# Nanobody recognition of a putative Alicyclobacillus endonuclease

The target is a putative endonuclease from Alicyclobacillus, and the chain shown may be a single domain of it. The site combines a helical surface, bearing aromatic, polar and positively charged side chains, with neighboring loops and a strand. The binder is a nanobody (VHH) of 116 residues.

Target sequence: MSQWLIFWPIYLPMSGNRELGQKGERLAREYVKRTLGWHILSHNWRCSFGELDIIAQKSNKIIAIEVKTRSASLTMGYSNEAATTQKIKRMFKLLQYYLVHEQPMFNSIEFPEIQLDWIDIVMYREEVISFSHFTYEN

Starting nanobody: EVQLVESGGGLVQAGGSLGLSCSASGLDLSDYLTGWYRQAPGKQREFVARIIAAGDISYADTVKGRFTISRDNAKNTVYLQMNSLKPEDTAVYYCSSLVSFRGAYWGQGTLVTVSS

Numbering runs sequentially along each chain and follows no antibody scheme. All structures and effects described here are computed, and none has been confirmed by experiment. Each round compares one mutation with the baseline, the best design up to that point.

## 1. D56L

Asp56, in the nanobody's CDR2, rests against the target's helical His101 and hydrogen-bonds to it. Under D56L, predicted affinity for the target goes down.

The variant has no reliable pose, so its contacts cannot be read. Leucine's side chain cannot form a hydrogen bond, which probably matters beside histidine. Asp56 stays.

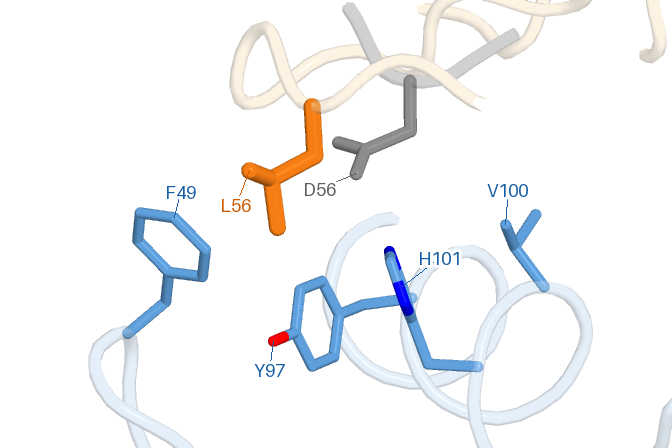
D56L, with the old side chain in gray, the new one in orange, and the target's Phe49, Tyr97, Val100 and His101 in blue. Throughout, dashed lines are the polar contacts of just the one model drawn; only those that persist from model to model count as bonds in the text.

## 2. I52F

Ile52 of CDR2 lies against Tyr97 and Val100 on the target's helix. The I52F variant is predicted to perform worse than the baseline.

Again the binder cannot be placed with confidence. A rigid aromatic ring may fit poorly where a compact, branched side chain sat, and isoleucine is retained.

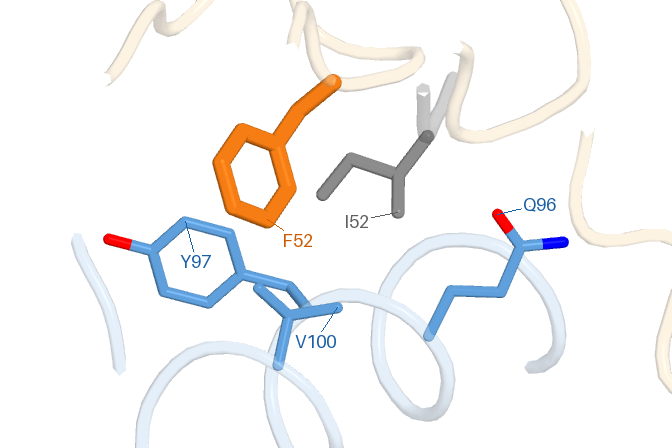
I52F beside the target's Gln96, Tyr97 and Val100.

## 3. R50E

Consider R50E, which reverses the charge of a CDR2 residue that leans on the target's Asn107 and hydrogen-bonds to its Ile109 backbone. Relative to the baseline, predicted affinity is lowered.

No dependable binding geometry emerges. One possible reason is that glutamate brings negative charge toward a target loop that already carries Glu110. The mutation is set aside.

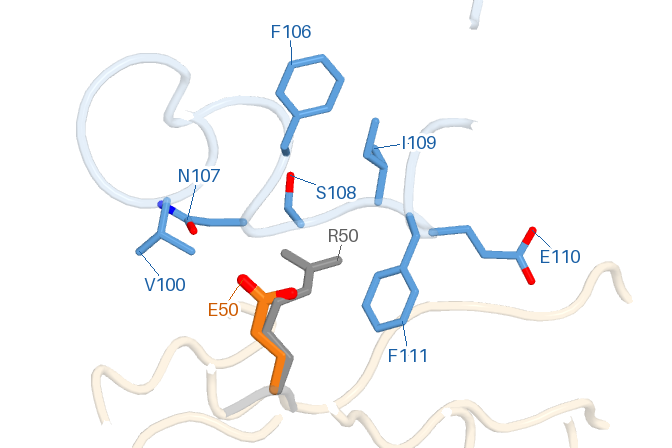
R50E laid onto the earlier design's pose, with the target's Val100 and Phe106 through Phe111.

## 4. A54L

Ala54 of CDR2 only grazes the target's Lys93 and Tyr97. With A54L, modelled affinity goes up.

Leucine settles against both residues and also reaches Phe49 in a target loop. Two aromatic rings and the hydrocarbon stem of a lysine offer a nonpolar surface that alanine seems too short to cover. A54L enters the baseline.

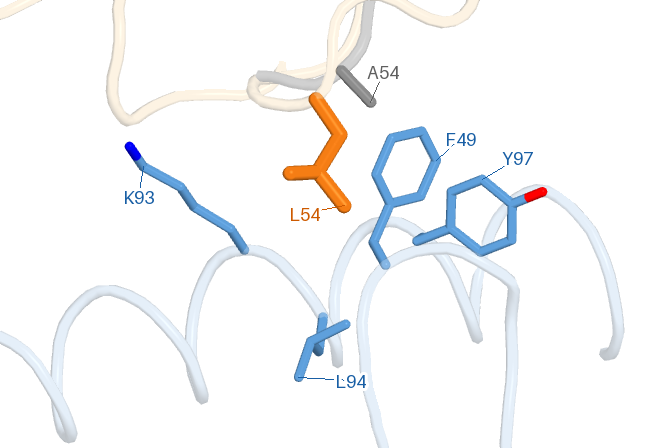
A54L among the target's Phe49, Lys93, Leu94 and Tyr97.

## 5. L54V

The binder's Leu54 now contacts the target's Phe49, Lys93 and Tyr97, and L54V shortens it. This variant is expected to perform worse than the baseline.

Valine keeps the aromatic contacts but loses Lys93, while the binder's Ala53 gains a backbone hydrogen bond to the target's Gln96. Reach appears to matter as well as nonpolar character, so leucine remains.

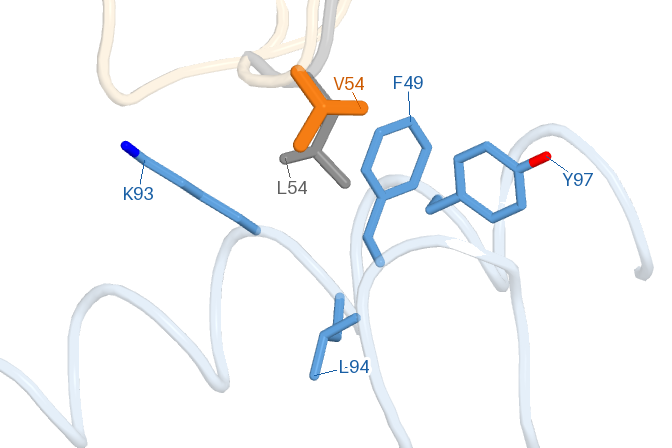
L54V with the target's Phe49, Lys93, Leu94 and Tyr97.

## 6. D56G

D56G removes the CDR2 side chain that hydrogen-bonds to the target's His101. Computed affinity falls below that of the baseline.

Glycine hardly meets the histidine, and the binder's Asp31 loses its backbone hydrogen bond to the target's Gln96. New links from the binder's Arg45 and Ser58 to the target's Glu110 and Asn107, respectively, do not compensate. Together with D56L, this suggests that His101 needs a polar partner, and Asp56 is kept.

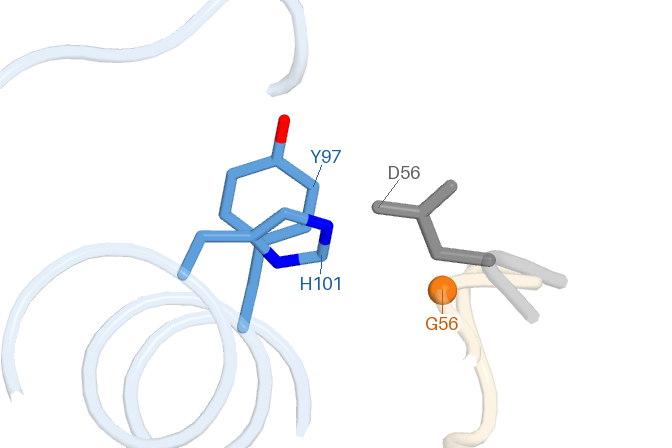
D56G near the target's Tyr97 and His101.

## 7. F101T

In the current baseline, Phe101 of the binder's CDR3 rests on Leu116 in a target strand. Under F101T, predicted affinity holds steady.

Threonine contacts the target's Ile114 instead. The binder's Ile52 and Ala53 also engage the target's Gln96, by packing and a backbone hydrogen bond. These gains may offset the missing ring, or the ring may contribute little. The baseline is unchanged.

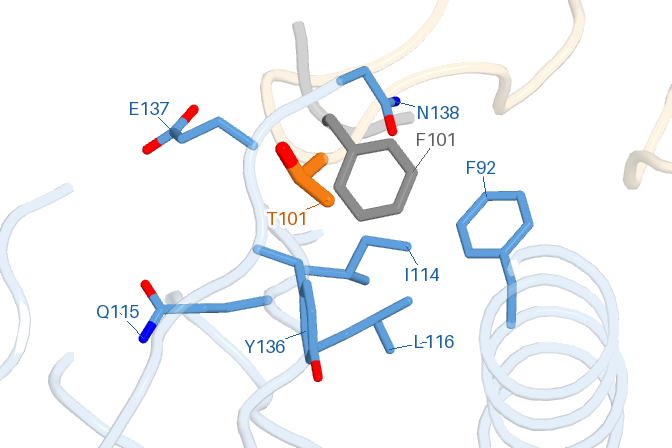
F101T beside the target's Phe92, Ile114 through Leu116, and Tyr136 through Asn138.

## 8. L54R

L54R puts a long, charged side chain where the binder's leucine meets the target's Phe49, Lys93 and Tyr97. The variant performs worse than the baseline in prediction.

Arginine retains the aromatic contacts but loses Lys93, plausibly through repulsion between like charges. The binder gains contacts at the target's Ile109 and Glu110, but its Asp31 and Leu33 lose their backbone hydrogen bonds to the target's Gln96. Leu54 stays.

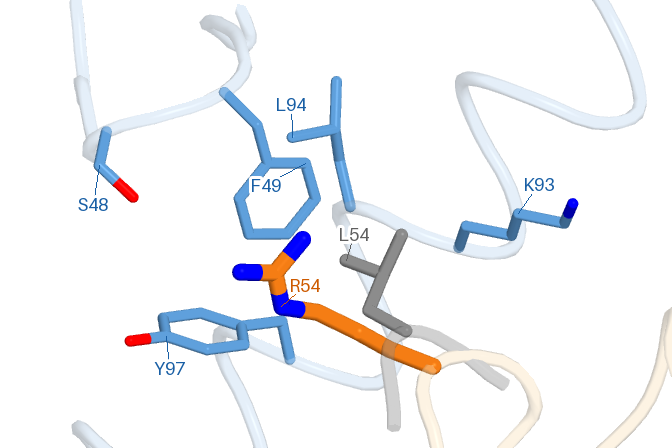
L54R with the target's Ser48, Phe49, Lys93, Leu94 and Tyr97.

## 9. Y32N

Consider Y32N, which replaces a CDR1 ring lying against the target's helical Phe92. Expected affinity is raised relative to the baseline.

Asparagine only brushes the target's Phe92 and Gln96, so its own contacts do not explain the gain. In CDR2, however, Ile52 now packs against Gln96 and the Ala53 backbone hydrogen-bonds to it. The smaller residue may let the binder sit better on the helix, although F101T brings the same contacts without a net benefit. Y32N joins A54L in the baseline.

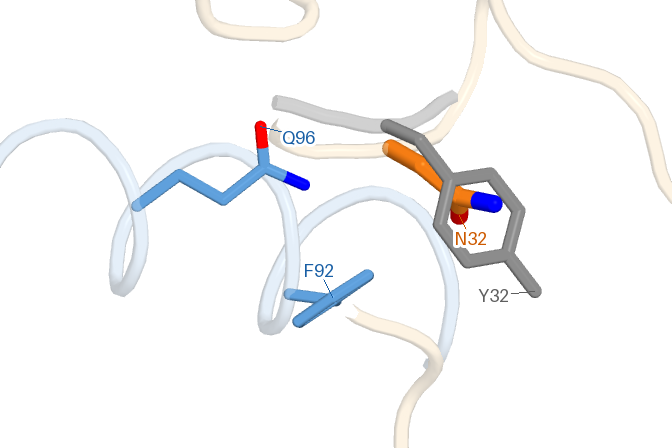
Y32N next to the target's Phe92 and Gln96.

## 10. R102K

Arg102 of CDR3 has no persistent contact with the target. When R102K swaps one positive side chain for another, modelled affinity holds steady.

Lysine just skims the target's terminal Asn138. A conservative change at the rim of the interface presumably has little to gain or lose, and it is not adopted.

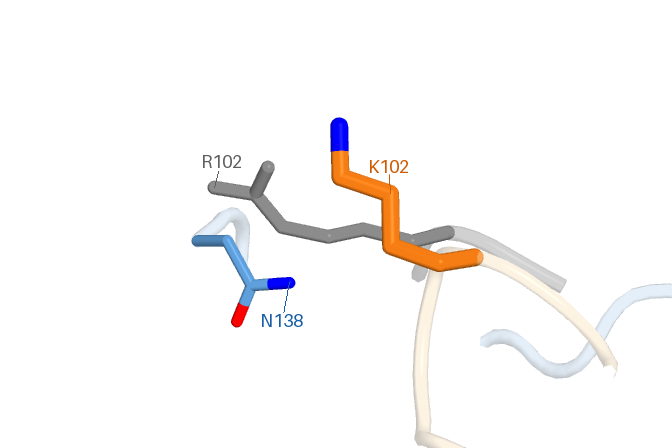
R102K near the target's Asn138.

## 11. S100N

Ser100 of CDR3 sits against the target's Phe92. The S100N variant is predicted to perform on par with the baseline.

Asparagine keeps that contact and extends to the target's Leu116, while the binder's Phe101 loses touch with the target's Asn138. The gain and loss may simply cancel. Serine is retained.

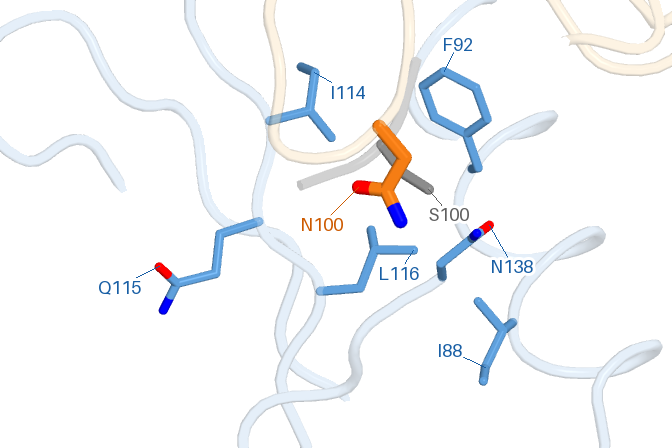
S100N amid the target's Ile88, Phe92, Ile114 through Leu116, and Asn138.

## 12. L54P

L54P places proline at the CDR2 position that contacts the target's Phe49, Lys93 and Tyr97. Relative to the baseline, predicted affinity is sharply lowered.

Proline makes no lasting contact, and the loss spreads. The binder's Ala53 lets go of the target's Lys93 and Gln96, and its Asp31 loses a salt bridge to Lys93, though its Arg45 gains one to the target's Glu110. Proline restricts the backbone and lacks an amide hydrogen, so it probably distorts the loop as well as removing leucine's packing. Leu54 remains.

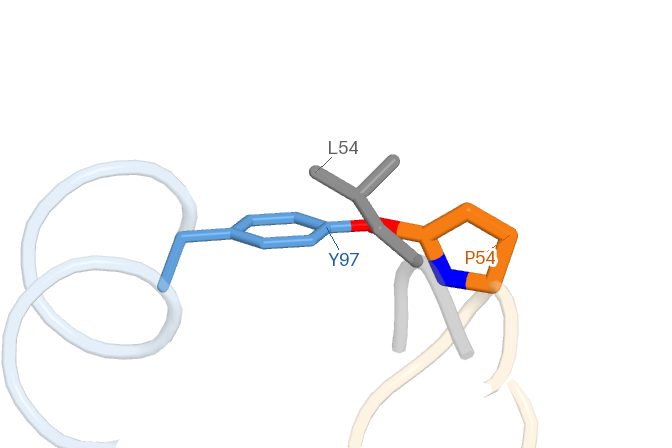
L54P near the target's Tyr97, with the old binder laid onto the new pose.

## 13. R50S

In this baseline, Arg50 of CDR2 hydrogen-bonds to the target's Phe106 backbone and to Asn107, against which it also rests. Under R50S, computed affinity goes up substantially.

Serine contacts the target's Phe111. The binder's framework Tyr37 now packs against the target's Asn107 and hydrogen-bonds to the backbones of Asn107 and Phe111. The binder gives up the salt bridge from its Asp31 to Lys93 and a backbone hydrogen bond from its Phe101 to Ile114.

A likely reading is that arginine's bulk keeps the target loop from settling onto the framework. Small, neutral serine would make room, whereas the glutamate tried earlier is larger and charged. R50S is carried forward.

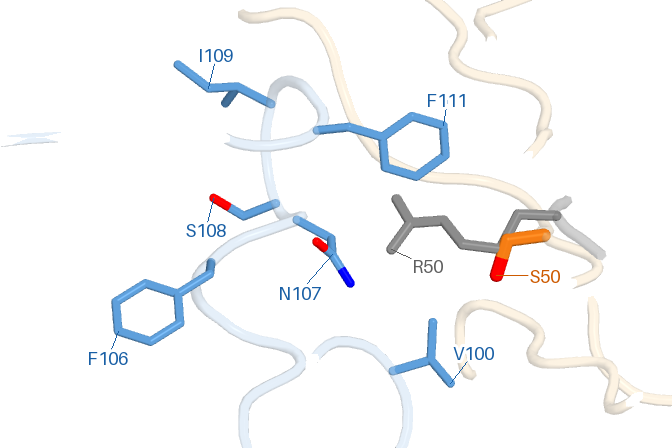
R50S with the target's Val100, Phe106 through Ile109, and Phe111.

## 14. L98G

Leu98 of CDR3 nestles among the target's Phe92, Phe111 and Ile114. The L98G variant is expected to perform far worse than the baseline.

Glycine holds none of these contacts. The binder's Val99 and Phe101 pick up the target's Ile114, but its Ser100 and Phe101 part from Phe92 and Ile88, respectively. The mutation probably leaves a hydrophobic hollow unfilled and may also loosen CDR3. Leucine is kept.

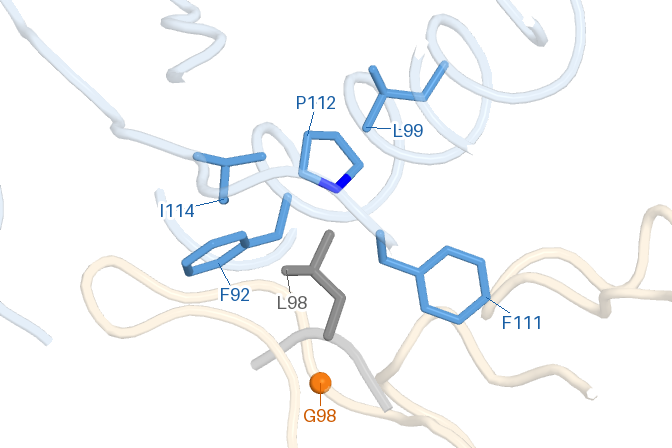
L98G among the target's Phe92, Leu99, Phe111, Pro112 and Ile114.

## 15. S58T

Consider S58T, which adds a methyl group to a CDR2 residue in marginal contact with the target's Val100. Predicted affinity is neither raised nor lowered.

Threonine touches Val100 just as lightly, so the added carbon apparently buries little surface. The baseline keeps serine.

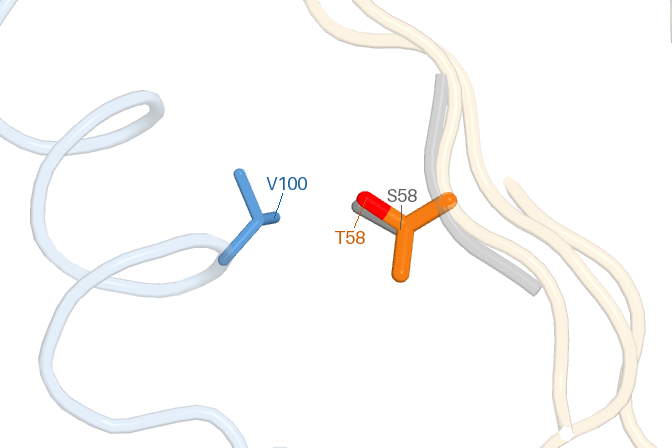
S58T beside the target's Val100.

## 16. G103S

Gly103 of CDR3 makes no stable contact with the target. With G103S, modelled affinity holds steady.

Serine hydrogen-bonds to the target's Glu113. The binder's Ser100 and Phe101 shift toward the target's Ile114 and away from Phe92 and Ile88, while its Asn32 gains contact with Phe92. These exchanges may balance, and an exposed hydrogen bond often adds little because water competes for it. The mutation is not retained.

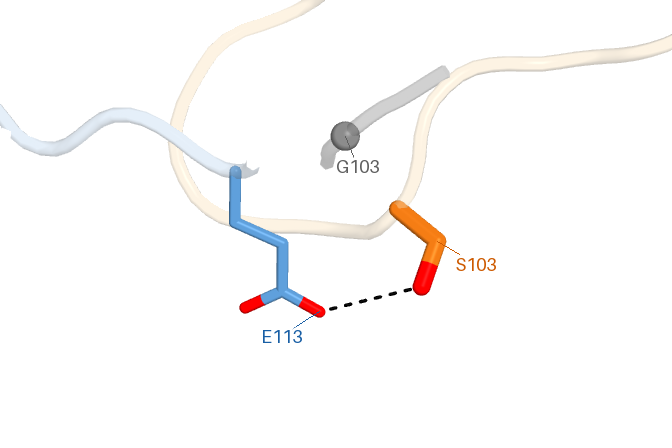
G103S near the target's Glu113.

## The resulting design

The best design carries Y32N, R50S and A54L. It is predicted to bind far better than the starting nanobody, and its interface is modelled with confidence.

Final nanobody: EVQLVESGGGLVQAGGSLGLSCSASGLDLSDNLTGWYRQAPGKQREFVASIIALGDISYADTVKGRFTISRDNAKNTVYLQMNSLKPEDTAVYYCSSLVSFRGAYWGQGTLVTVSS

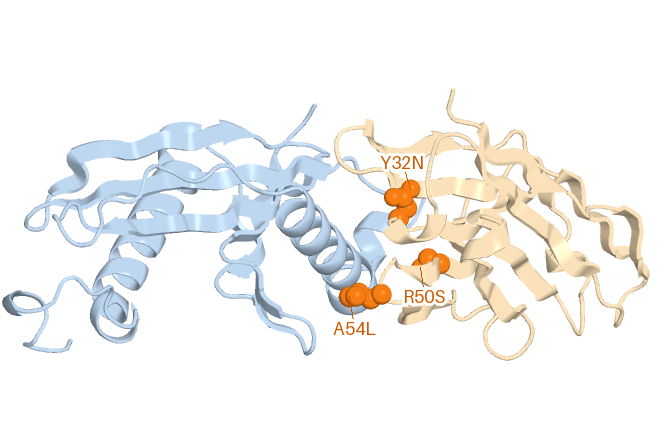
The whole final complex, with the target in pale blue, the binder in pale orange, and side chains that differ from the start as orange spheres.

## What the target wants from a binder

The predictions favor fitted aliphatic side chains on the target's nonpolar patches. The binder's Leu98 fills the space among Phe92, Phe111 and Ile114, its Ile52 covers Gln96, Tyr97 and Val100, and its Leu54 spans Phe49 and Lys93. Polar contacts accompany this packing: the binder's Asp56 pairs with His101, its Asp31 forms a salt bridge with Lys89, and the backbones of its residues 31, 33 and 53 hydrogen-bond to Gln96.

They also favor less bulk at two binder positions, with asparagine at 32 and especially serine at 50. In the final model, the target's stretch from Asn107 to Phe111 lies against the framework residues Tyr37, Gln44, Arg45, Phe47 and Trp106, none of which is tested by mutation. Binder positions 58 and 100 through 103 tolerate the substitutions tried, without predicted gain.

The changes to avoid in the binder, by these predictions, are glutamate at 50, phenylalanine at 52, valine or arginine at 54, and leucine or glycine at 56. Proline at 54 and glycine at 98 carry the largest predicted penalties.